Engineer: The target is a solute-binding protein family 3/N-terminal domain-containing protein from Gammaproteobacteria.

Its sequence: MILIAGCLRFITQTDQLAYIRKRGCLRIGTPGDYHSLSYFDGDMFSGYDIDIASYLAEQLGVKVEWVLTERQALVSGLYSGQFDIAMGGIPRSVSGQYDVEQTQGYLTFRHVLMVTADNQPRFGRFEQINRPEVKIGVHVGQIYQTLAEQHFPAATIVPFENYLNMPLAVYAGQIDVMMTETPSAQFYQMTESPLIAIRELAQSGPHQFSYLLPLGQQRLLNMVNLILDDIKLKGIERQLMVKHGLHQPFELNAPDSRSV

The starting nanobody, numbered sequentially: EVQLLESGGGEVQPGGSLRLSCAASGFTFRNSSSSWYRQAPGKQREWVSVIKKDGGTRYAESVKGRFTISRDNAKNTLYLQMSSLRAEDTAVYYCVRVYSYTVGGTEKFDIYWGQGTLVTVKP

Here is the predicted structure of the unmutated complex.
């Protein structure tokens, strides 16, 4: 938008990067509901995305401020100016770019199905999953709903707004199967969780996450992408992936450190 | 306002027994599953046991045969009878209720957590 003399209806985009530096803090909207990426324990945030946010703030010479935000409110929170960047394992997509600015992609992932280990014999084959009485939990969002319906049109699909609640529903026997992403599945297989991954779904190329910025904040986007490239060049991305258990390839039925 | 309050934690010798209780207040849940979870120092929160709406029970392998989950619907109270306790059972124990309902044809879940009660099994 270009400011036209004598008319204030067409204004130049605000420079959010300059505003962040003048304000002295970078505000991050995140749901804190994704182990290894953005997890809120009731007191502290932790995860790969949390460390990236702290690094971004440091490179900008500002402090970080966390804004705990439900997933369904991330985009509206950006539009209303409640925070500057949304984070928390948000899939990067062409269609999303119409509504927000997306950073370059980070972390490659695929979709996987997980069950409790004692239920594995019930769900080893596709035909055993694709039944009306089988409840498949998914992340909230049309992309996840459509993917699950395409693979399991006969099954009952149940969306979860808080991603930490999905494994709880599986443990409680309220749903049978959860569809999640490989970083989440890696976490649950590497901990003392009864969940095991039984099947990968997306066979087309890998998917990536991105961070979200308000539509039209190109200078902020360019700065964040520059820093993300620099993190890759300096090996900091790998260090953070190792720190958060994201460095190893995902494997179906991968055991913890006590495997064999 | 829904509240879950655990009680019955404490210190116990190896091989000892404890009974945990979880009283619900605020309203009575219908069509819910009730569970116990625990979190040992420095570890992730882990599932222990569930009693489903239909009364069916399930247990984590690490506690199977030693722990018994039960409930008293009239008192709106969940129990966990723990026996043959081991040092590795030391944790904060939480009760959890998972309530399902339908909005606009979509099933949704509300999950309520208690504040936790500490169980310490002496070395």
């Amino acid at each position: 938008m270009i400011l036209i003399a004598g008319c204030l209806r067409f204004i130049t985009q605000t420079d959010q990067l300059a505003y962040i530096r003048k304000r002295g803090c970078l505000r991050i909207g995140t749901p804190g509901d994704y182990h290894s990426l953005s997890y809120f324990d009731g007191d502290m945030f932790s995860g790969y995305d949390i460390d990236i946010a702290s690094y971004l703030a440091e490179q900008l010479g500002v402090k970080v401020e966390w804004v705990l935000t439900e997933r369904q409110a991330l985009v509206s929170g950006l539009y209303s100016g409640q925070f500057d960047i949304a984070m928390g394992g948000i899939p990067r997509s062409v269609s999303g770019q119409y509504d927000v600015e997306q950073t370059q992609g980070y972390l490659t992932f695929r979709h996987v199905l997980m069950v409790t280990a004692d239920n594995q014999p019930r769900f080893g084959r596709f035909e055993q999953i694709n039944r009306p009485e089988v409840k498949i939990g998914v992340h909230v969002g049309q992309i996840y709903q459509t993917l699950a319906e395409q693979h399991f049109p006969a099954a009952t699909i149940v969306p979860f707004e808080n991603y930490l609640n999905m494994p709880l529903a599986v443990y409680a026997g309220q749903i049978d199967v959860m569809m999640t992403e490989t970083p989440s599945a890696q976490f649950y297989q590497m901990t003392e969780s009864p969940l095991i991954a039984i099947r990968e779904l997306a066979q087309s190329g890998p998917h990536q996450f991105s961070y979200l910025l308000p539509l039209g904040q190109q200078r902020l986007l360019n700065m964040v992408n520059l820093i993300l490239d620099d993190i890759k060049l300096k090996g900091i991305e790998r260090q953070l992936m190792v720190k958060h258990g994201l460095h190893q390839p995902f494997e179906l039925n991968a055991p913890d450190s006590r495997s064999v | 306002e829904v509240q879950l309050l655990e009680s019955g934690g404490g210190e116990v010798q190896p091989g000892g027994s404890l009974r945990l209780s979880c009283a619900a207040s605020g309203f009575t849940f219908r069509n819910s599953s009730s569970s116990w979870y625990r979190q040992a120092p420095g570890k992730q929160r882990e599932w222990v046991s569930v009693i489903k709406k239909d009364g069916g029970t399930r247990y984590a392998e690490s506690v199977k045969g030693r722990f018994t989950i039960s409930r008293d619907n009239a008192k709106n109270t969940l129990y966990l009878q723990m026996s043959s306790l081991r040092a590795e059972d030391t944790a904060v124990y939480y009760c959890v209720r998972v309530y399902s309902y339908t909005v606009g044809g979509t099933e949704k879940f509300d999950i309520y957590w208690g504040q936790g009660t500490l169980v310490t099994v002496k070395p």

Analyst: All structures and outcomes here are computed from predictions of the binding interface, rather than measured.

Engineer: The first round makes Ile111Ser in the binder's CDR3. What happens?

Analyst: Predicted affinity rises sharply, and this design becomes the incumbent, the one that further changes build on. Isoleucine rests against the target's Asn165 and Leu168, whereas serine hydrogen-bonds to Asn165. Binder Asp110 also gains a hydrogen bond to that asparagine, and binder Val98 now meets target Ala169. A small polar side chain probably suits the amide and lets the loop settle closer.

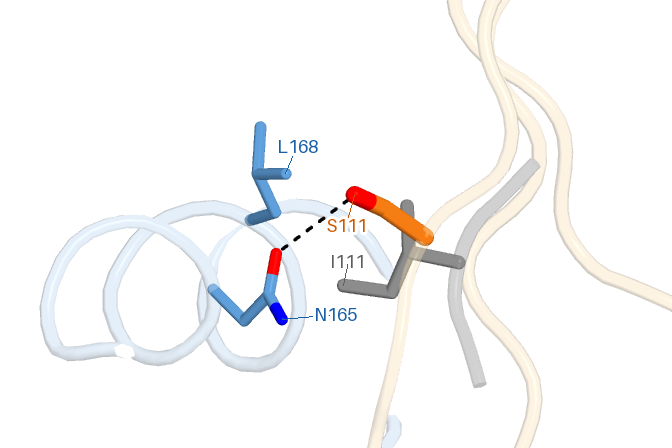
Ile111Ser beside target Asn165 and Leu168, with the old side chain gray, the new one orange and target residues blue. In every panel, a dashed line is a polar contact in that particular model; only those that persist from model to model count as bonds in the text.

Engineer: What about Phe109Gly, in the same loop?

Analyst: It ranks far worse, so the incumbent stays. The phenylalanine ring lies among the target's Val158, Phe160, Ala169, Gln174 and Ile175, a largely hydrophobic patch. Glycine has no side chain to cover it, and the binder can no longer be placed reliably, which suggests this position is an anchor.

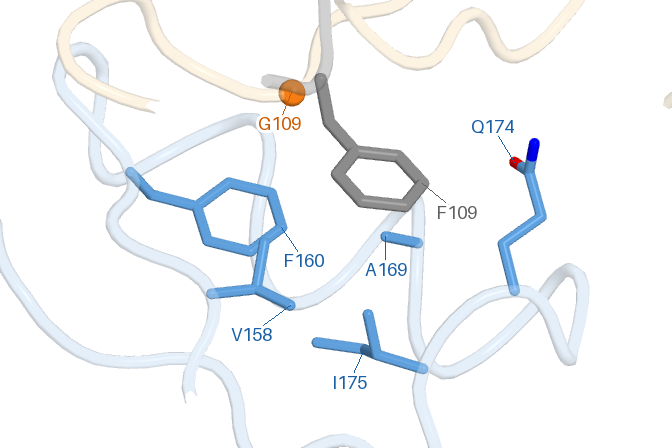
Phe109Gly laid onto the earlier design's pose, with target Val158, Phe160, Ala169, Gln174 and Ile175.

Engineer: Next is Ser33Lys/Lys52Trp, in CDR1 and CDR2.

Analyst: By the model, this variant is much less likely to bind, and it is dropped. Both original residues touch target Ala172, and the serine hydrogen-bonds to its backbone. The variant has no dependable predicted arrangement on the target. Two larger side chains may crowd this spot, but their effects cannot be separated.

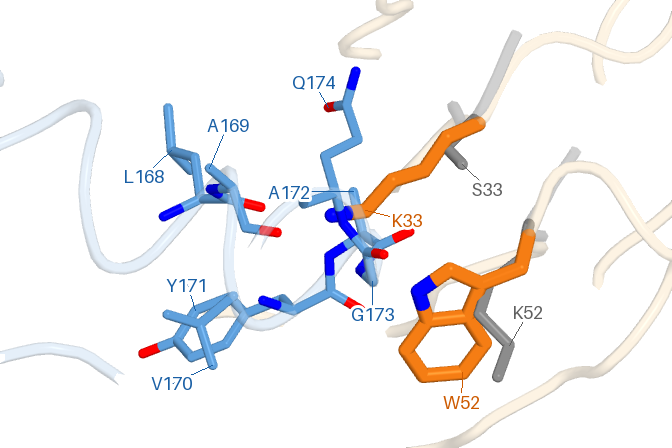
Ser33Lys/Lys52Trp overlaid on the earlier design's pose, beside target Leu168 through Gln174.

Engineer: How does Arg58Met in CDR2 fare?

Analyst: The modelled interaction gets stronger, and Met58 joins Ser111 in the incumbent. Arginine forms a salt bridge with target Asp118 and a hydrogen bond to the backbone of target Tyr171. Methionine trades these for packing against the target's Thr116 and Pro194, where a flexible nonpolar chain seems to fit well.

The binder's framework contacts shift too. Its Gln44 leaves target Phe187 and hydrogen-bonds to the target's Ser46 and His35 backbone, while the backbone of binder Arg45 bonds to target Tyr39.

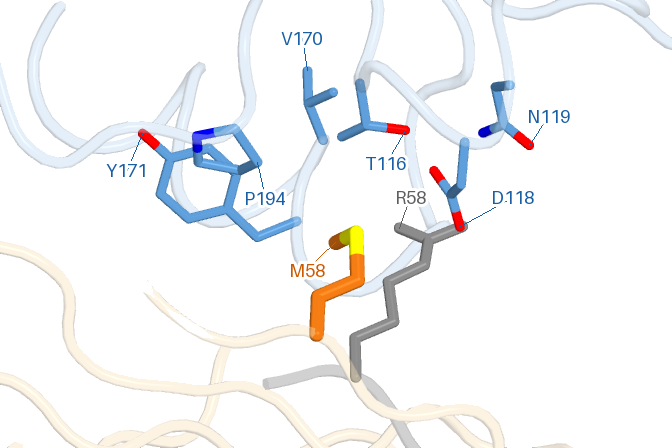
Arg58Met with target Thr116, Asp118, Tyr171 and Pro194.

Engineer: And Tyr99His/Phe109Tyr, both in CDR3?

Analyst: That pair ranks worse and is set aside. Binder Tyr99 only grazes target Gln174, and histidine makes no consistent contact. Tyrosine at 109 keeps the ring's partners and adds a backbone hydrogen bond to target Asn165, but the framework bonds to target His35 and Tyr39 disappear. The added hydroxyl may suit the hydrophobic patch poorly, though either change could be responsible.

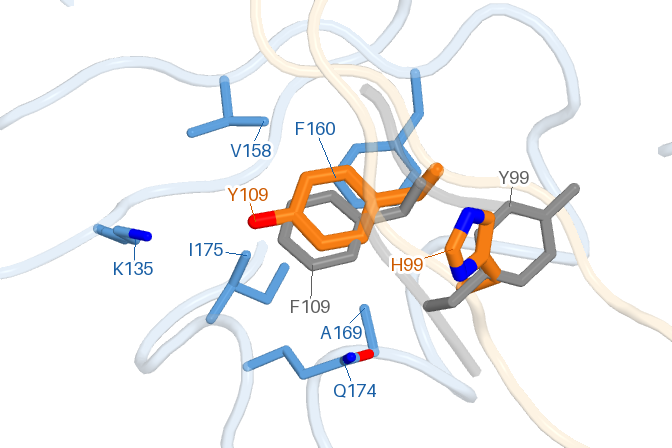
Tyr99His/Phe109Tyr with target Lys135, Val158, Phe160, Ala169, Gln174 and Ile175.

Engineer: What does Glu107Val do in CDR3?

Analyst: Predicted affinity falls, and the incumbent holds. Glutamate forms a salt bridge with target Lys135, while valine merely brushes target Pro159. Hydrogen bonds from binder Gln44 to target His35 and from binder Ser62 to target Glu192 also go. The likely trouble is that valine gives up a contact and offers little in exchange.

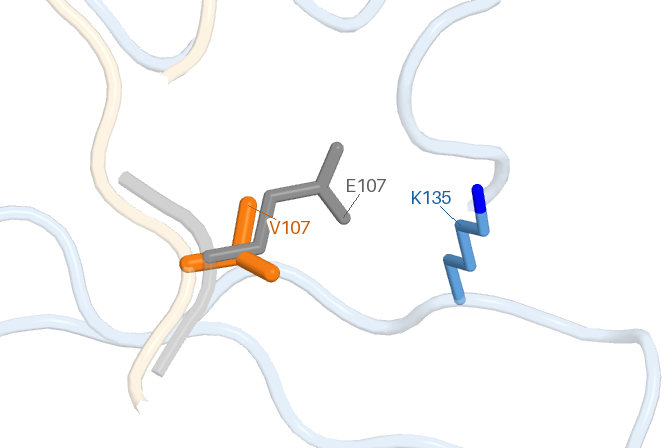
Glu107Val beside target Lys135.

Engineer: Back in CDR2, what comes of Met58Val?

Analyst: The modelled interaction gets weaker, so methionine stays. Its packing against the target's Thr116 and Pro194 gives way to glancing contact with Asp118 and Pro194, and binder Gln44 loses its bond to target His35. Being nonpolar is apparently not enough, and the short, branched valine probably lacks the reach.

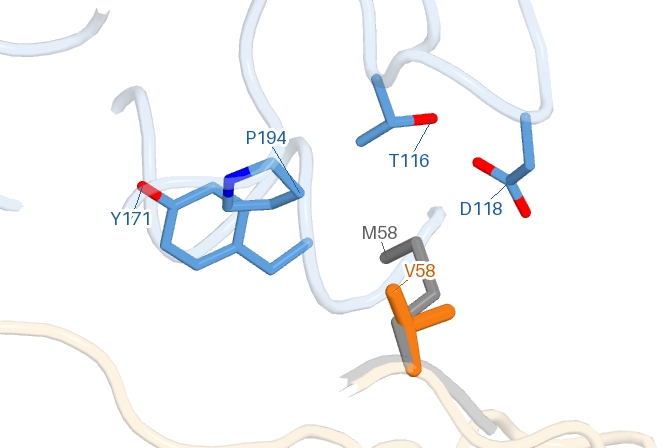
Met58Val with target Thr116, Asp118, Tyr171 and Pro194.

Engineer: This round combines Ser33Leu/Met58Ile.

Analyst: It ranks far below the incumbent, and neither change is kept. Leucine loses serine's hydrogen bond to the backbone of target Ala172 and finds no stable partner. Isoleucine sits against target Asp118 instead of Thr116 and Pro194, putting a hydrocarbon beside a charge. The framework bond to target His35 is lost as well. Either change could account for much of the drop.

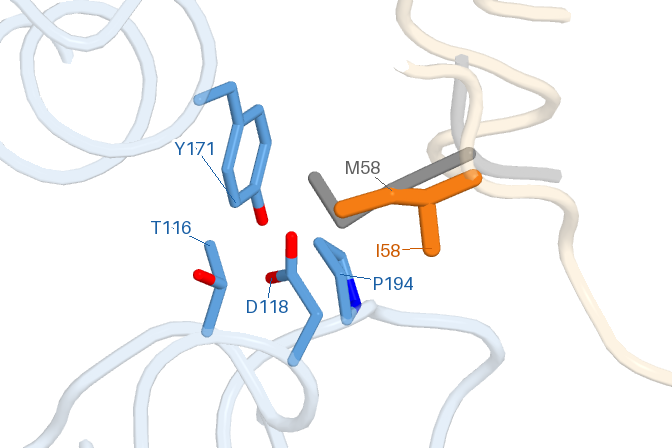
Met58Ile with target Thr116, Asp118, Tyr171 and Pro194.

Engineer: What about Phe109Leu on its own?

Analyst: Predicted affinity falls steeply, and phenylalanine is retained. Of the ring's partners, leucine keeps only target Phe160, although its backbone gains a hydrogen bond to target Asn165. Binder Gln44 returns to target Phe187, and the framework bonds to the target's His35, Ser46 and Tyr39 vanish. Leucine is hydrophobic, but its shorter, forked shape seems to cover this patch poorly.

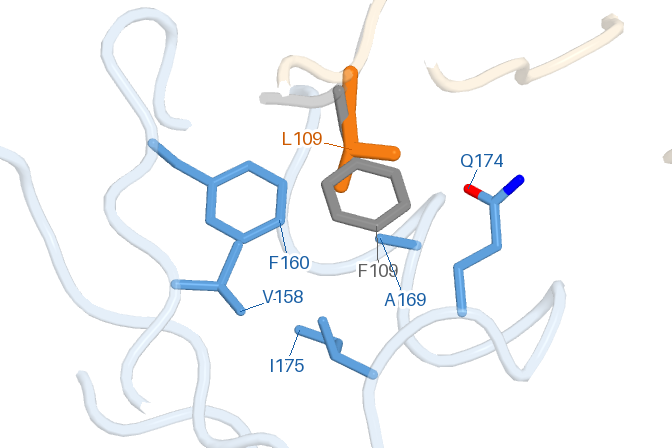
Phe109Leu among target Val158, Phe160, Ala169, Gln174 and Ile175.

Engineer: How does Ser33Pro/Glu107Arg compare?

Analyst: The modelled interaction gets much weaker, and the pair is discarded. Proline still touches target Ala172 but cannot donate a hydrogen bond to its backbone. Arginine puts a positive charge near target Lys135, presumably turning attraction into repulsion. Binder Phe109 gains a backbone bond to target Asn165, but the bond to target His35 and binder Val98's contact with target Ala169 are lost. How the cost divides between the changes is unknown.

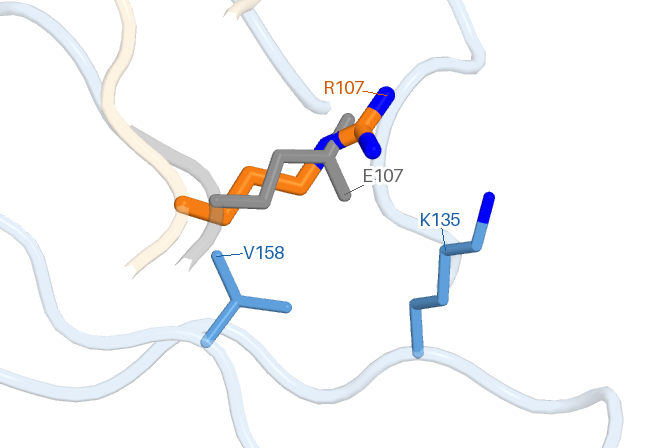
Glu107Arg beside target Lys135 and Val158.

Engineer: And Val50Ile/Phe109Leu, spanning CDR2 and CDR3?

Analyst: This design is less likely to bind, by the model, so the incumbent stands. Either side chain at binder position 50 leans on target Tyr171. Leu109 now meets the target's Asn165, Ala169 and Gln174, but misses Val158, Phe160 and Ile175. Neighbouring CDR3 residues gain contacts with target Gln174 and Lys135, while hydrogen bonds to target Ala172 and His35 are lost. The drop is smaller than with Phe109Leu alone, though the contact at position 50 does not explain why.

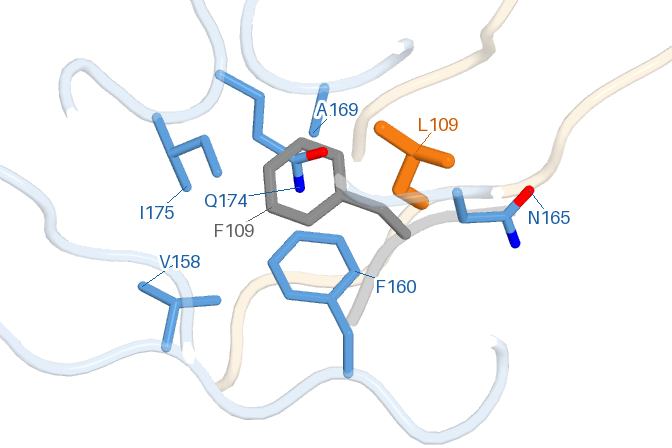
Phe109Leu with target Val158, Phe160, Asn165, Ala169, Gln174 and Ile175.

Engineer: Next comes Lys52Arg/Val98Leu, in those same two loops.

Analyst: Predicted affinity rises, and both changes enter the incumbent. Arginine keeps the salt bridge that lysine makes by now with target Asp118, and also hydrogen-bonds to the target's Tyr171 backbone and touches Ala172. Leucine, like valine, lies against target Leu168 and Ala169.

Binder Phe109 gains a backbone bond to target Asn165 and loses touch with target Val158, and the hydrogen bonds to target Ala172 and Tyr39 go. Arginine's broad charged tip may help by engaging several partners, or leucine may fill its space better, but the round isolates neither.

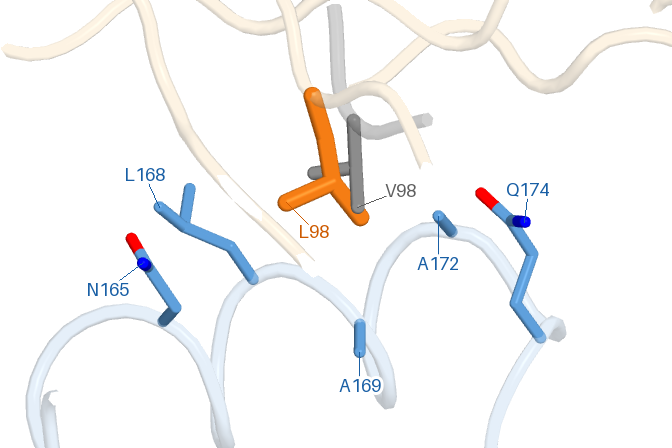
Val98Leu with target Asn165, Leu168, Ala169, Ala172 and Gln174.

Engineer: What happens with Ser100Glu in CDR3?

Analyst: It ranks about the same and is not carried forward. Serine only skims target Gln174, while glutamate hydrogen-bonds to it. The new bond may just repay the cost of drawing a charged group away from water.

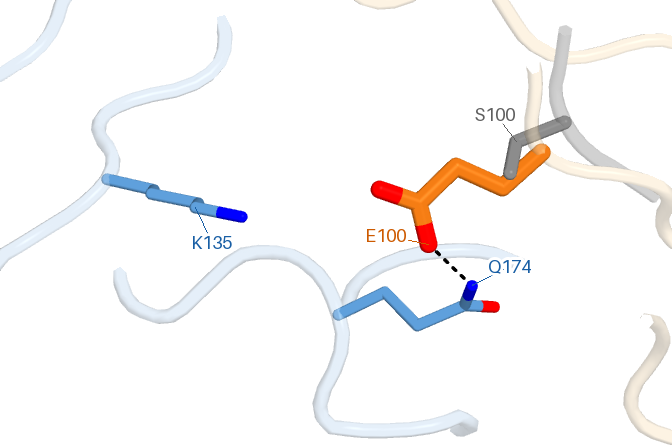
Ser100Glu near target Lys135 and Gln174.

Engineer: And Glu107Pro?

Analyst: Predicted affinity holds roughly level, and the incumbent keeps glutamate. The salt bridge to target Lys135 disappears, but proline packs against target Val158. That bridge is therefore replaceable, at least in this design. Proline's packing or its stiffer backbone may compensate in a way that valine does not in the earlier round.

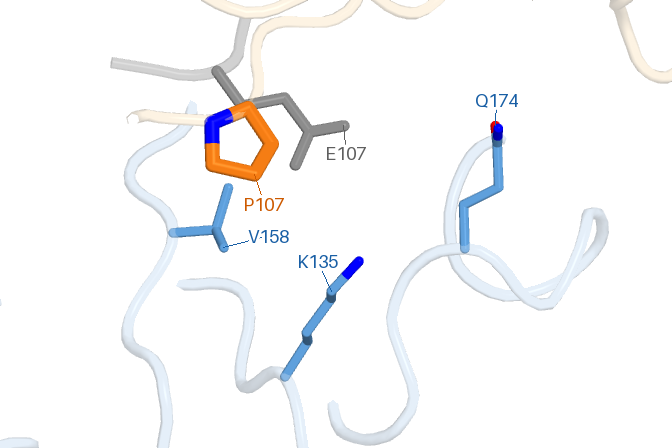
Glu107Pro with target Lys135, Val158 and Gln174.

Engineer: How does Phe109Met do?

Analyst: The modelled interaction is about as strong as before, so phenylalanine stays. Methionine keeps the target's Phe160, Gln174 and Ile175, losing Ala169 and the backbone bond to Asn165. Elsewhere the binder gains hydrogen bonds to target Tyr39 and Asn165 and a contact with target Gln174, while its Trp47 leaves target Ser193. A long, flexible chain can apparently stand in for the ring, reaching target Phe160 and Ile175 together as leucine does not.

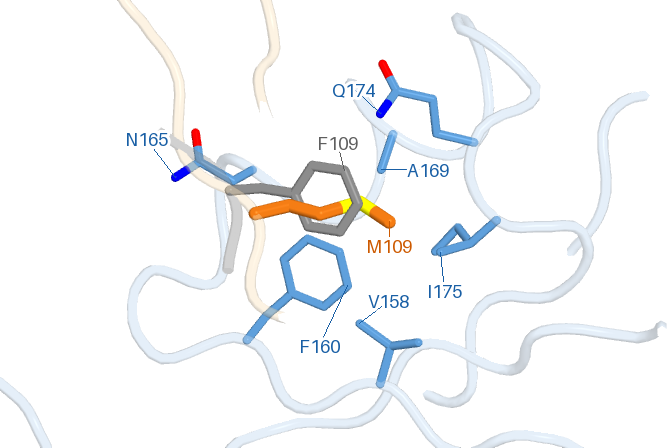
Phe109Met among target Val158, Phe160, Asn165, Ala169, Gln174 and Ile175.

Engineer: What about Ser100Ala?

Analyst: The ranking hardly moves, and the incumbent is unchanged. Both side chains make only faint contact with target Gln174, so the serine hydroxyl seems to contribute little.

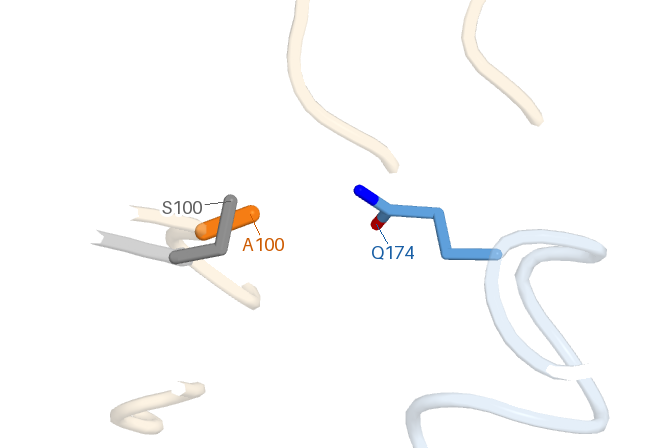
Ser100Ala beside target Gln174.

Engineer: And Arg52Tyr/Phe109Leu?

Analyst: The model makes this variant far less likely to bind, and it is dropped. No trustworthy placement emerges, so its contacts cannot be read. Tyrosine cannot reproduce arginine's salt bridge with target Asp118, and leucine removes the ring from target Phe160 and Ile175. Since Phe109Leu is already costly alone, the tyrosine's share is uncertain.

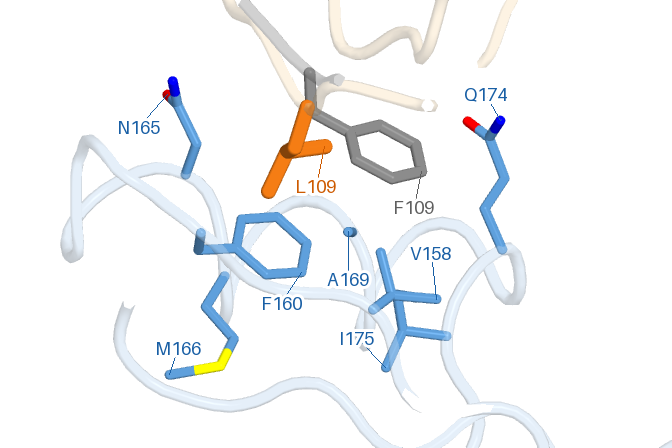
Phe109Leu laid onto the earlier design's pose, with target Val158, Phe160, Asn165, Ala169, Gln174 and Ile175.

Engineer: Which design ranks best overall?

Analyst: The one carrying Lys52Arg/Arg58Met/Val98Leu/Ile111Ser. It ranks far better than the start, and its interface is predicted with confidence.

Its sequence: EVQLLESGGGEVQPGGSLRLSCAASGFTFRNSSSSWYRQAPGKQREWVSVIRKDGGTMYAESVKGRFTISRDNAKNTLYLQMSSLRAEDTAVYYCVRLYSYTVGGTEKFDSYWGQGTLVTVKP

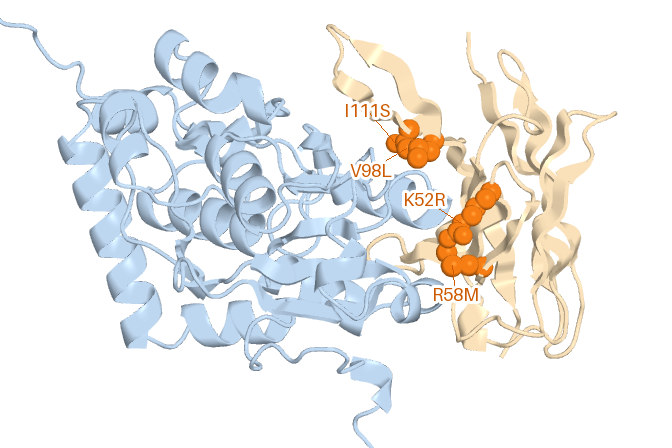
The whole final complex, with the target pale blue, the binder pale orange and side chains that differ from the start as orange spheres.

Engineer: What does this target want from a binder?

Analyst: In the binder's CDR3, the predictions favor a small polar side chain at 111 that hydrogen-bonds to target Asn165, and phenylalanine or methionine at 109 to span target Phe160 and Ile175. In CDR2 they favor a long, flexible nonpolar chain at 58, reaching target Thr116 and Pro194. Binder Arg52 and Leu98 are favored as a pair, the first engaging target Asp118 and Tyr171, the second target Leu168 and Ala169. The framework adds contacts with the target's His35, Asp41, Tyr171 and Glu192.

Binder position 100 accepts serine, alanine or glutamate, and 107 accepts glutamate or proline. Serine is the safest choice at 33, although its replacements appear only alongside other changes. The predictions argue against glycine or leucine at 109, valine at 58 or 107, and, less certainly, isoleucine at 58, aromatic residues at 52 and a positive charge facing target Lys135.